# Designing a minibinder against ribonuclease VapC

The target was ribonuclease VapC: MFIIETDVIYAVMKREDPLKSRARLILRKARKLYCSSATLVEVLSVLKALGEFESIAPKIGVLGNLPNIGFLPVTPEIADKAARIHLKKQLTFFDSFYAATALALDATLVSSDTAFEGVPGLKYMPISEYVSEVLGESIT

The starting binder was: EDVLLKALLKMTKNGEISAEDAVTLMDMLFEPSEQEKVQKALIKAVKSSGSSKGSKKARIRSLKKAFKAVKAEQAKANQ

The two are predicted to dock like this:
Amino acid sequence: MFIIETDVIYAVMKREDPLKSRARLILRKARKLYCSSATLVEVLSVLKALGEFESIAPKIGVLGNLPNIGFLPVTPEIADKAARIHLKKQLTFFDSFYAATALALDATLVSSDTAFEGVPGLKYMPISEYVSEVLGESIT
Amino acid sequence: EDVLLKALLKMTKNGEISAEDAVTLMDMLFEPSEQEKVQKALIKAVKSSGSSKGSKKARIRSLKKAFKAVKAEQAKANQ
């Protein structure tokens, strides 16, 4: 079970992003992925802060048409675990939710952010490794 | 194979996704160099559907309008 987070979703939604080609490849080729619903909140929050909220509102809802991505709820149990991770300063606020979700489900978190390597018990895979080893695609 | 492309064409053929949403996903997930091929495939999917001729015409018109809007947005962004 693989969980993607904000860096992949954000990359496909922005006009330009260094991850955009890899994020597109992942979303086009993966058989099944999961994503925390907290990712949707983070993407909207970041774009609102940048003054881009109106340009994104027509696009966020179309993510529900992606048949290969399941959006996972943030339960009170996951929120409690995320709060503890964040209070220990192991991760930033939103990243703590992604880690808590992956830990609760014994899933592998796919991300470009190496901060996840330091979280005890978390299965972490860099995006480049997911593309090459799971999708069997060239990274260039 | 391209899992998303297959799903997008199936949803478009079956009327499970609006023309505007289908084109939005195309622009979001496919490189500009690929988009002409995807546009042609979306139109072909509508033509191959079991819908009436009038419904197919309307859906193709909606796809073309959405393609034009995306192209205009891309041209503006490159300036």
């Amino acid at each position: 079970m693989f969980i993607i987070e904000t860096d992949v979703i954000y990359a496909v939604m922005k006009r330009e992003d260094p991850l955009k080609s890899r994020a597109r490849l992942i979303l086009r080729k993966a058989r099944k992925l999961y994503c925390s619903s907290a990712t949707l909140v983070e993407v909207l929050s970041v774009l609102k802060a940048l003054g881009e909220f109106e340009s994104i509102a027509p696009k966020i809802g179309v993510l529900g048409n992606l048949p290969n991505i399941g959006f996972l709820p943030v339960t009170p149990e996951i929120a409690d675990k995320a709060a503890r991770i964040h209070l220990k300063k192991q991760l930033t606020f939103f990243d703590s939710f992604y880690a808590a979700t992956a830990l609760a489900l014994d899933a592998t978190l796919v991300s470009s952010d190496t901060a996840f390597e330091g979280v005890p018990g978390l299965k972490y895979m860099p995006i480049s490794e997911y593309v090459s080893e799971v999708l069997g695609e060239s990274i260039t | 194979e391209d899992v998303l492309l297959k799903a997008l064409l199936k949803m478009t053929k079956n009327g499970e996704i609006s023309a505007e949403d289908a084109v939005t996903l195309m622009d979001m997930l496919f490189e500009p160099s690929e988009q002409e091929k995807v546009q042609k495939a979306l139109i072909k999917a509508v033509k191959s559907s079991g819908s009436s001729k009038g419904s197919k015409k309307a859906r193709i018109r909606s796809l073309k309008k959405a393609f034009k809007a995306v192209k205009a947005e891309q041209a503006k962004a490159n300036q």

All structures and binding effects reported here came from computation rather than measurement.

## The binder's N-terminus and second helix

The first design, V3A+L29E, was predicted to bind far more weakly than the starting binder, and it yielded no reliable pose. Binder Val3 had hydrogen-bonded to target Arg28 through the backbone, which alanine could also do. Binder Leu29 had rested against target Val12 and Leu27, so a carboxylate on that greasy surface was the likelier culprit, though it was not tested alone.

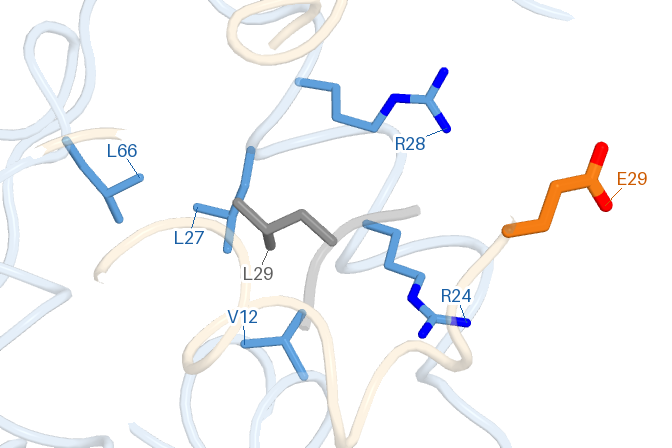
L29E overlaid on the earlier pose near target Val12 and Leu27, with the old side chain gray, the new one orange and target residues blue. Dashes in these pictures mark polar contacts in a single prediction; some don't hold up in repeat predictions, and the text doesn't count them.

With L4R+F30R, the binder was expected to bind much less tightly. Its Leu4 had lain against target Arg28 and Leu66, and its Phe30 against Arg28. The complex could no longer be modelled convincingly, plausibly because both mutations brought positive charge up to an arginine.

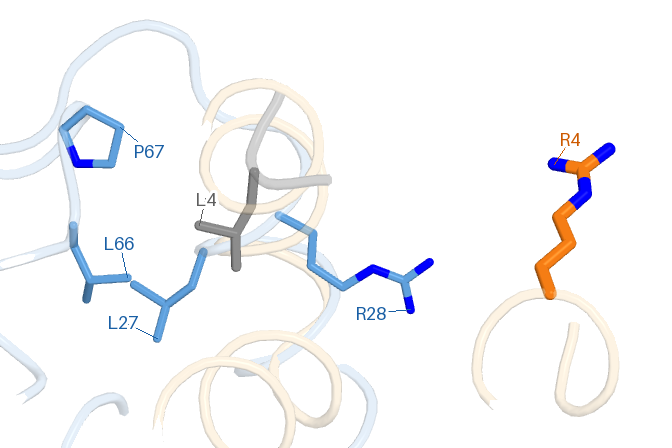
L4R overlaid on the earlier pose, near target Arg28, Leu66 and Pro67.

Adding L25R weakened predicted binding and left the pose uncertain. Leu25, in the binder's second helix, had covered target Val62 and Leu66. Arginine there would presumably have had to give up water with no acidic partner in return.

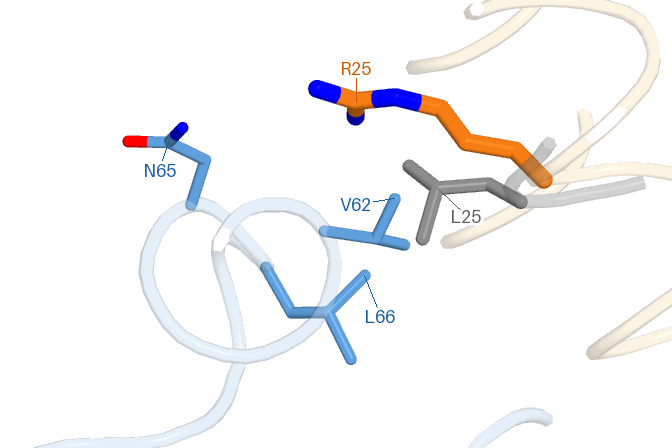
L25R with target Val62, Asn65 and Leu66.

L29I moved predicted binding essentially nowhere and was not kept. Leucine had touched target Val12 and Leu27, whereas isoleucine touched Leu27 and Arg28. The site apparently accepted either hydrocarbon shape, trading one neighbor for another.

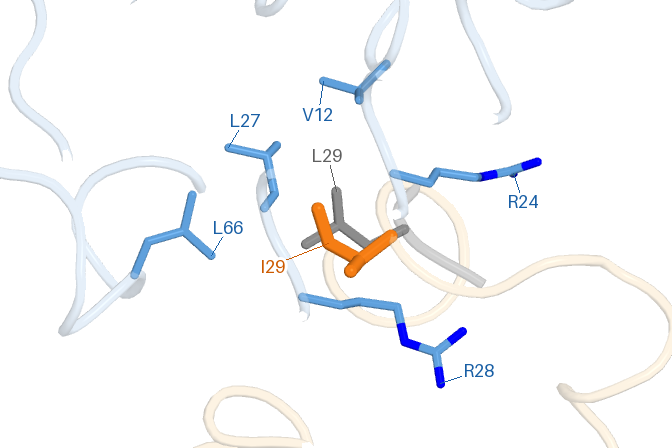
L29I among target Val12, Leu27, Arg28 and Leu66.

F30Y+E34R sharply reduced predicted affinity, and no dependable pose emerged. Binder Phe30 had leaned on target Arg28, while binder Glu34 had formed a salt bridge with it. Turning that attraction into repulsion was the obvious suspect, but the tyrosine's added hydroxyl could not be excluded.

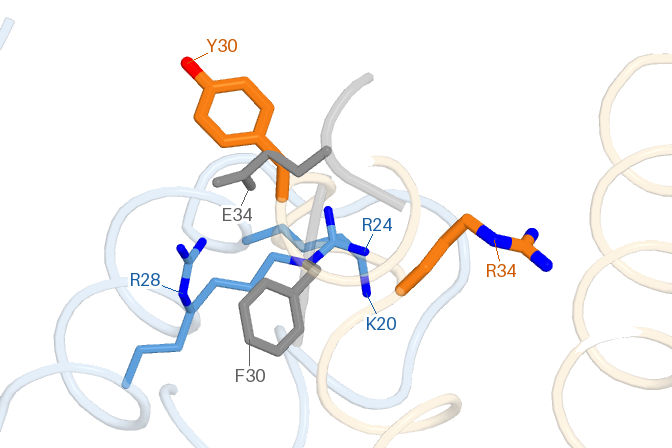
F30Y+E34R overlaid on the earlier pose, with target Lys20, Arg24 and Arg28.

With L25M+A77F, the binder was expected to bind about as tightly, so the incumbent stayed. Its Met25 kept target Val62 and exchanged Leu66 for Asn65, while Phe77, in its fourth helix, met target Arg15 as alanine had. Binder Met28 also reached target Lys59. Set beside L25R, this suggested that position 25 mainly needed to be nonpolar.

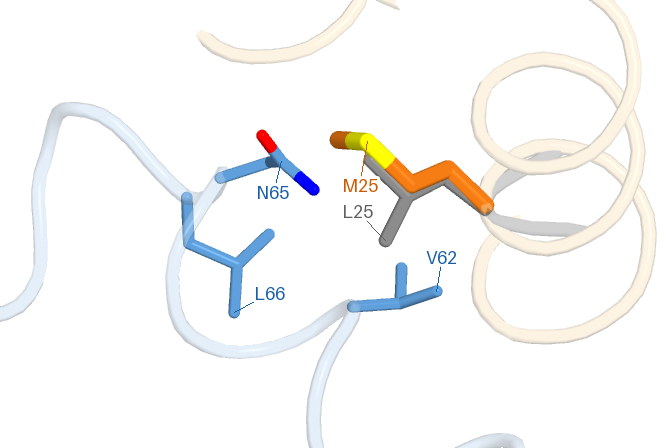
L25M with target Val62, Asn65 and Leu66.

Adding E1Y+T24W made predicted binding weaker. Binder Glu1 had only grazed target Lys29, and tyrosine found no lasting partner. Binder Trp24 lay against target Pro58 and Lys59, giving up threonine's contact with Val62. Binder Met28 gained Lys59 but Leu29 lost Val12, so the bulky indole may have shifted the helix.

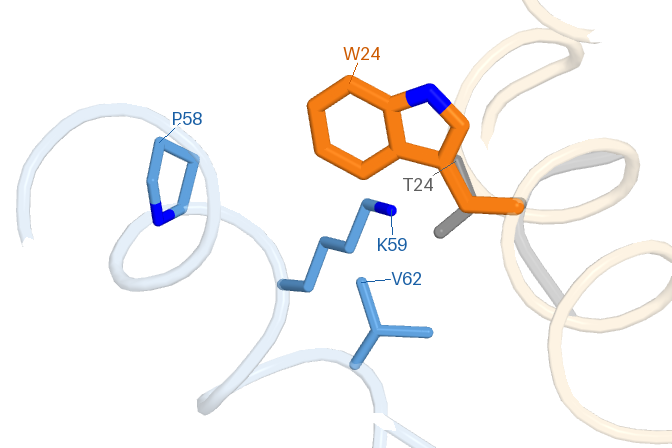
T24W with target Pro58, Lys59 and Val62.

## The target's Arg24 and Arg28 and the adjoining hydrophobic patch

I17Q+F30W left computed binding roughly level and was set aside. Binder Gln17 lost isoleucine's contact with target Asn65, while Trp30 preserved both the backbone hydrogen bond to target Arg24 and the contact with Arg28. Elsewhere, binder Met11 gained Asn65, Leu29 traded Val12 for Arg28, and Val3 and Leu4 lost their backbone bonds to Arg28. A larger ring seemed tolerable at position 30.

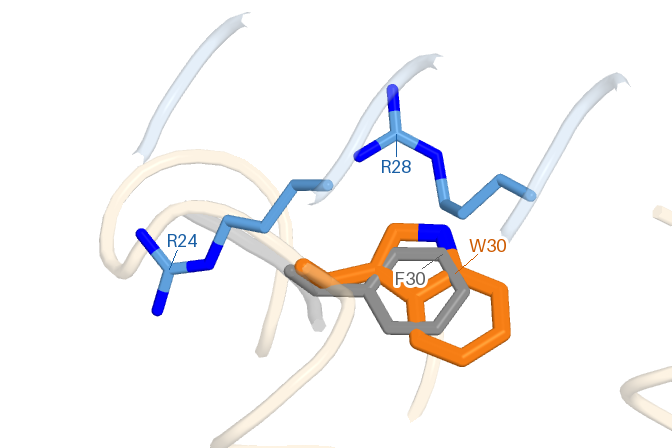
F30W with target Arg24 and Arg28.

D2P+L29K cost a great deal of predicted affinity, leaving no trustworthy pose. Proline removed binder Asp2's salt bridge to target Arg28, and lysine put a charge where Leu29 had met target Val12 and Leu27. Either could have been responsible, although both designs with a charge at position 29 had now fared badly.

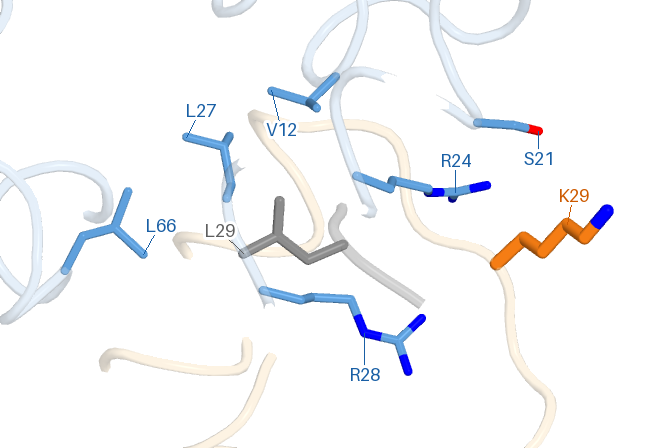
L29K overlaid on the earlier pose, near target Val12, Arg24, Leu27 and Arg28.

With M28F+Q35W, the binder was expected to bind more tightly, and this became the incumbent. Binder Met28 had offered just a backbone hydrogen bond to target Arg24. Phenylalanine kept it and nestled among target Val12, Met13, Val62 and Leu63. Binder Trp35 merely brushed Arg15 and Arg24, where glutamine had made no steady contact, so filling the hydrophobic patch was the likelier explanation, though neither mutation was tried alone.

The surroundings adjusted too. Binder Asp27 gained a salt bridge to target Arg15, Met11 reached Asn65, and Leu29 reached Arg28. Binder Val3 and Leu4 lost their backbone bonds to Arg28, and Leu4 left Leu66.

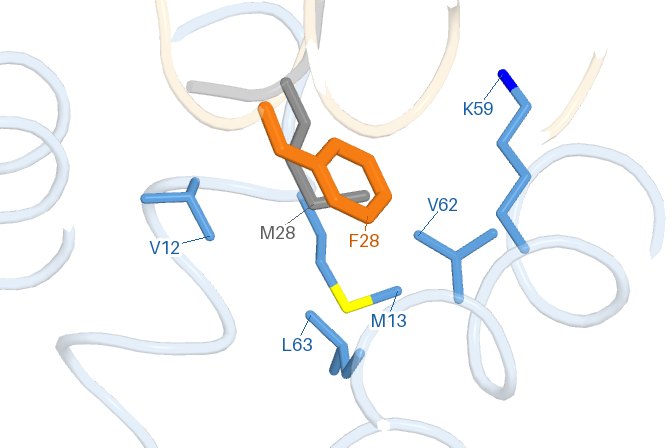
M28F among target Val12, Met13, Val62 and Leu63.

Adding L4I tightened predicted binding, and the mutation was carried forward. Both leucine and isoleucine, in the binder's first helix, touched target Arg28 and Pro67. The contacts therefore did not explain the gain, which may have reflected a subtler fit of the branched side chain.

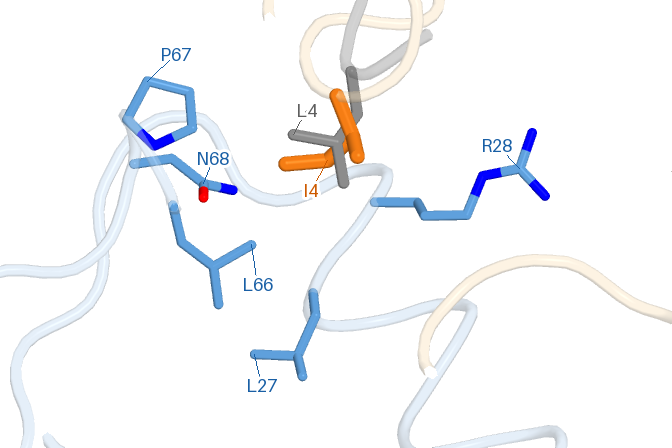
L4I with target Arg28, Leu66 and Pro67.

E31D drove predicted binding steeply downward, and the pose became unreliable. Glu31, in the loop after the binder's second helix, had formed a salt bridge with target Arg24 and, in the starting model, a hydrogen bond to Ser21. Aspartate retained the charge but was a methylene shorter, which suggested that reach mattered here.

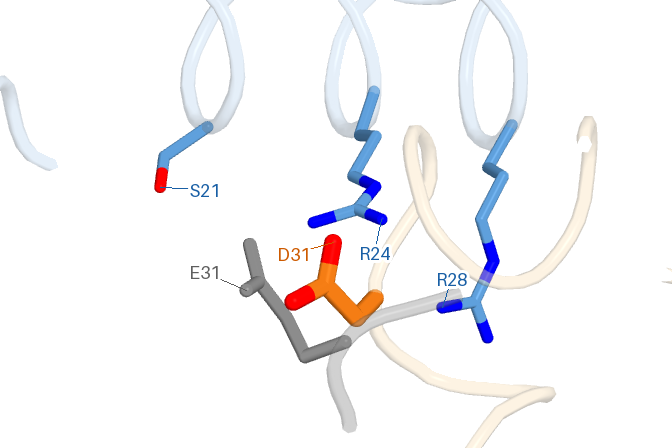
E31D overlaid on the earlier pose, with target Ser21, Arg24 and Arg28.

## The target's Asn65 and the surface around Val62

M11Q+L29I improved predicted affinity and became the incumbent. Binder Met11 had simply rested against target Asn65, whereas glutamine hydrogen-bonded to both its backbone and its side chain. Binder Ile29 added target Leu66 to Leu27 and Arg28, while binder Gln74 lost a hydrogen bond to target Glu16. The earlier indifference to L29I pointed toward the glutamine, although the background had since changed.

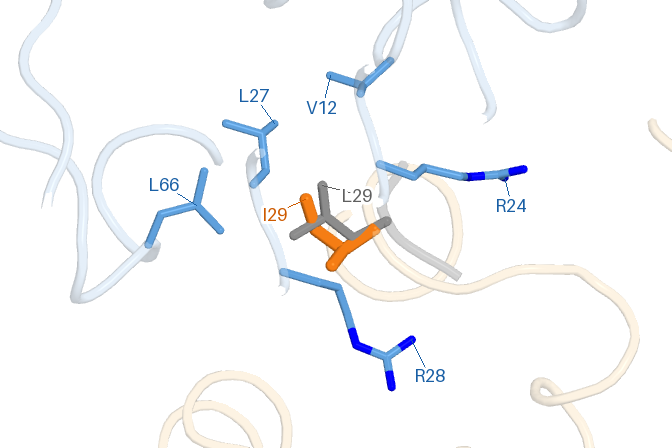
L29I with target Leu27, Arg28 and Leu66.

With E16Y+F28H, the binder was expected to bind far less tightly. Its position 16 only skimmed target Asn65, before and after. Binder His28 kept target Met13 and the backbone bond to Arg24, and hydrogen-bonded to the backbones of Val12 and Lys59, but lost phenylalanine's nonpolar contacts with Val12, Val62 and Leu63. Binder Glu73 gained a salt bridge to Lys59. The new polar bonds were probably poor compensation for hydrophobic burial.

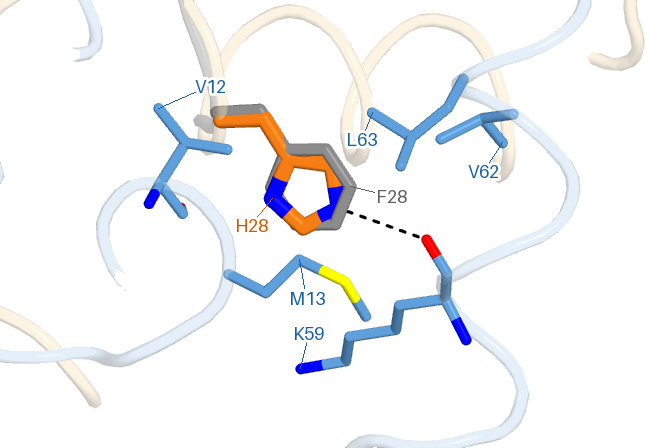
F28H among target Val12, Met13, Lys59, Val62 and Leu63.

Adding Q11E made modelled binding weaker. Binder Glu11 still hydrogen-bonded to the side chain of target Asn65, but no longer to its backbone. Glutamine's amide can donate a hydrogen bond to a backbone carbonyl and a carboxylate cannot, which plausibly accounted for the loss.

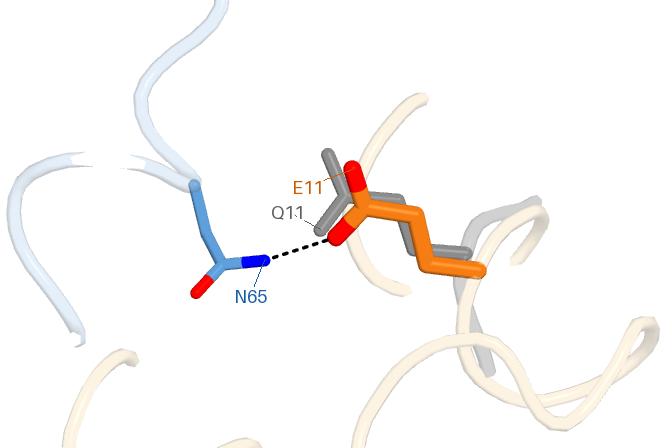
Q11E beside target Asn65.

I4Q+Q11M pushed predicted binding downward. Binder Gln4 kept target Arg28 but lost Pro67, and Met11 made only glancing contact with Asn65 in place of the hydrogen bonds. Binder Phe28 also lost its backbone bond to target Arg24. With a nonpolar contact and polar ones removed together, the cost could not be apportioned.

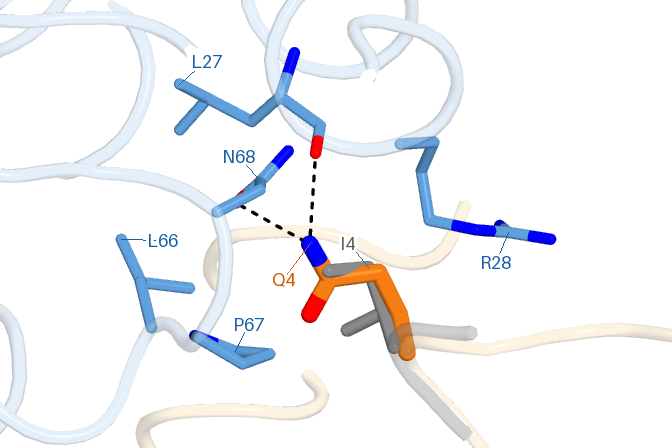
I4Q with target Arg28, Leu66 and Pro67.

## The binder's second helix and the residues beyond it

D21F+E31D lowered predicted affinity. Binder Phe21 spread over target Lys59, Gly61 and Val62, where aspartate had touched only Val62, but binder Phe28 lost Leu63. Binder Asp31 scarcely reached target Arg24, and the salt bridge was gone. That supported the argument about reach, though the milder loss than with E31D alone could have reflected either Phe21 or the newer incumbent.

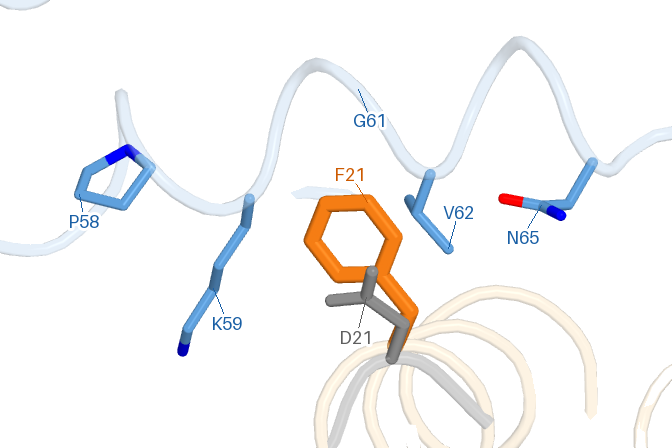
D21F with target Lys59, Gly61 and Val62.

With F30N, the binder was expected to bind much less tightly, and no convincing pose remained. Its Phe30 had laid a ring against target Arg28 and hydrogen-bonded through its backbone to Arg24. Since tryptophan had seemed acceptable, asparagine probably lacked the broad, flat surface that suits an arginine side chain.

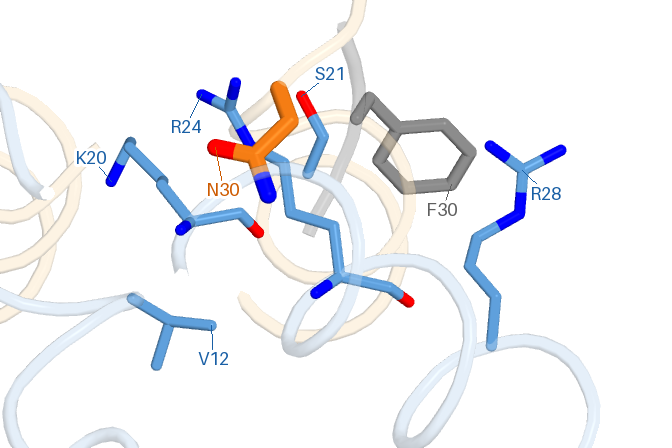
F30N overlaid on the earlier pose, near target Arg24 and Arg28.

Adding E34D made no real difference to predicted binding, and the incumbent stood. Either acid, in the binder's third helix, formed the salt bridge to target Arg28. Unlike position 31, this site apparently had enough slack for the shorter side chain.

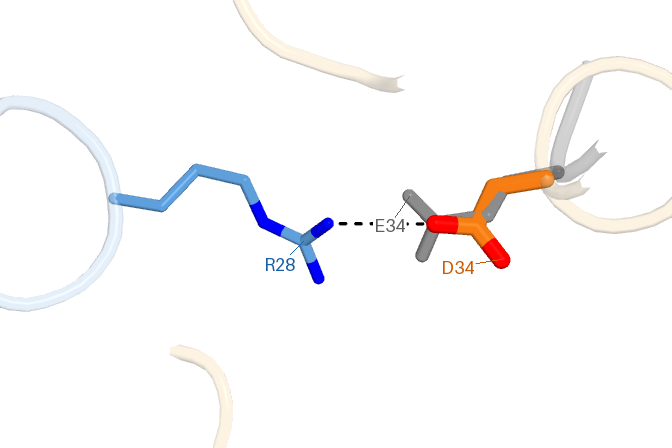
E34D beside target Arg28.

## What the predictions favor against VapC

The best design carried L4I+M11Q+M28F+L29I+Q35W. It was predicted to bind far better than the starting binder, with a confidently modelled interface.

Its sequence was: EDVILKALLKQTKNGEISAEDAVTLMDFIFEPSEWEKVQKALIKAVKSSGSSKGSKKARIRSLKKAFKAVKAEQAKANQ

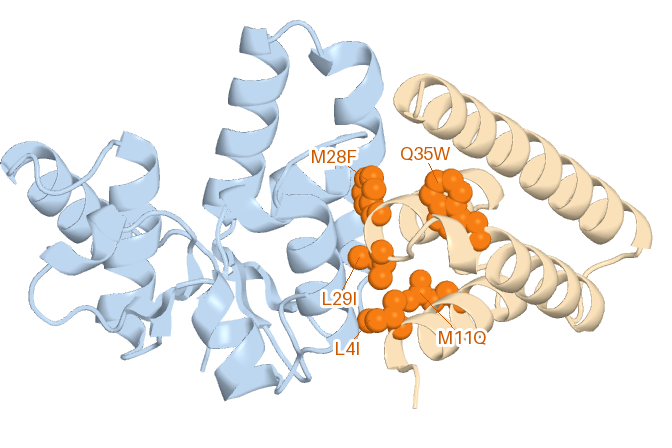
The final complex, with the target pale blue, the binder pale orange and side chains that differ from the start as orange spheres.

The predictions favored a nonpolar center on the binder's second helix: phenylalanine at 28 against target Val12, Met13, Val62 and Leu63, leucine or methionine at 25 against Val62, and isoleucine or leucine at 29 against Leu27. Beside that center they favored isoleucine at binder position 4 against target Arg28 and Pro67, glutamine at 11 to hydrogen-bond with Asn65, and phenylalanine or tryptophan at 30 against Arg28.

Around the rim, the models paired binder acids with target arginines. Position 31 needed the length of glutamate to reach Arg24, whereas either acid served at 34 against Arg28. Binder Asp2 also paired with Arg28, and Asp27 and Glu73 with Arg15, though their individual worth was not established.

The predictions argued against arginine at binder position 25, a small polar residue at 30, and aspartate at 31 or glutamate at 11. Less directly, since those mutations came in pairs, they disfavored charge at 29, histidine at 28, tryptophan at 24 and positive charge near target Arg28.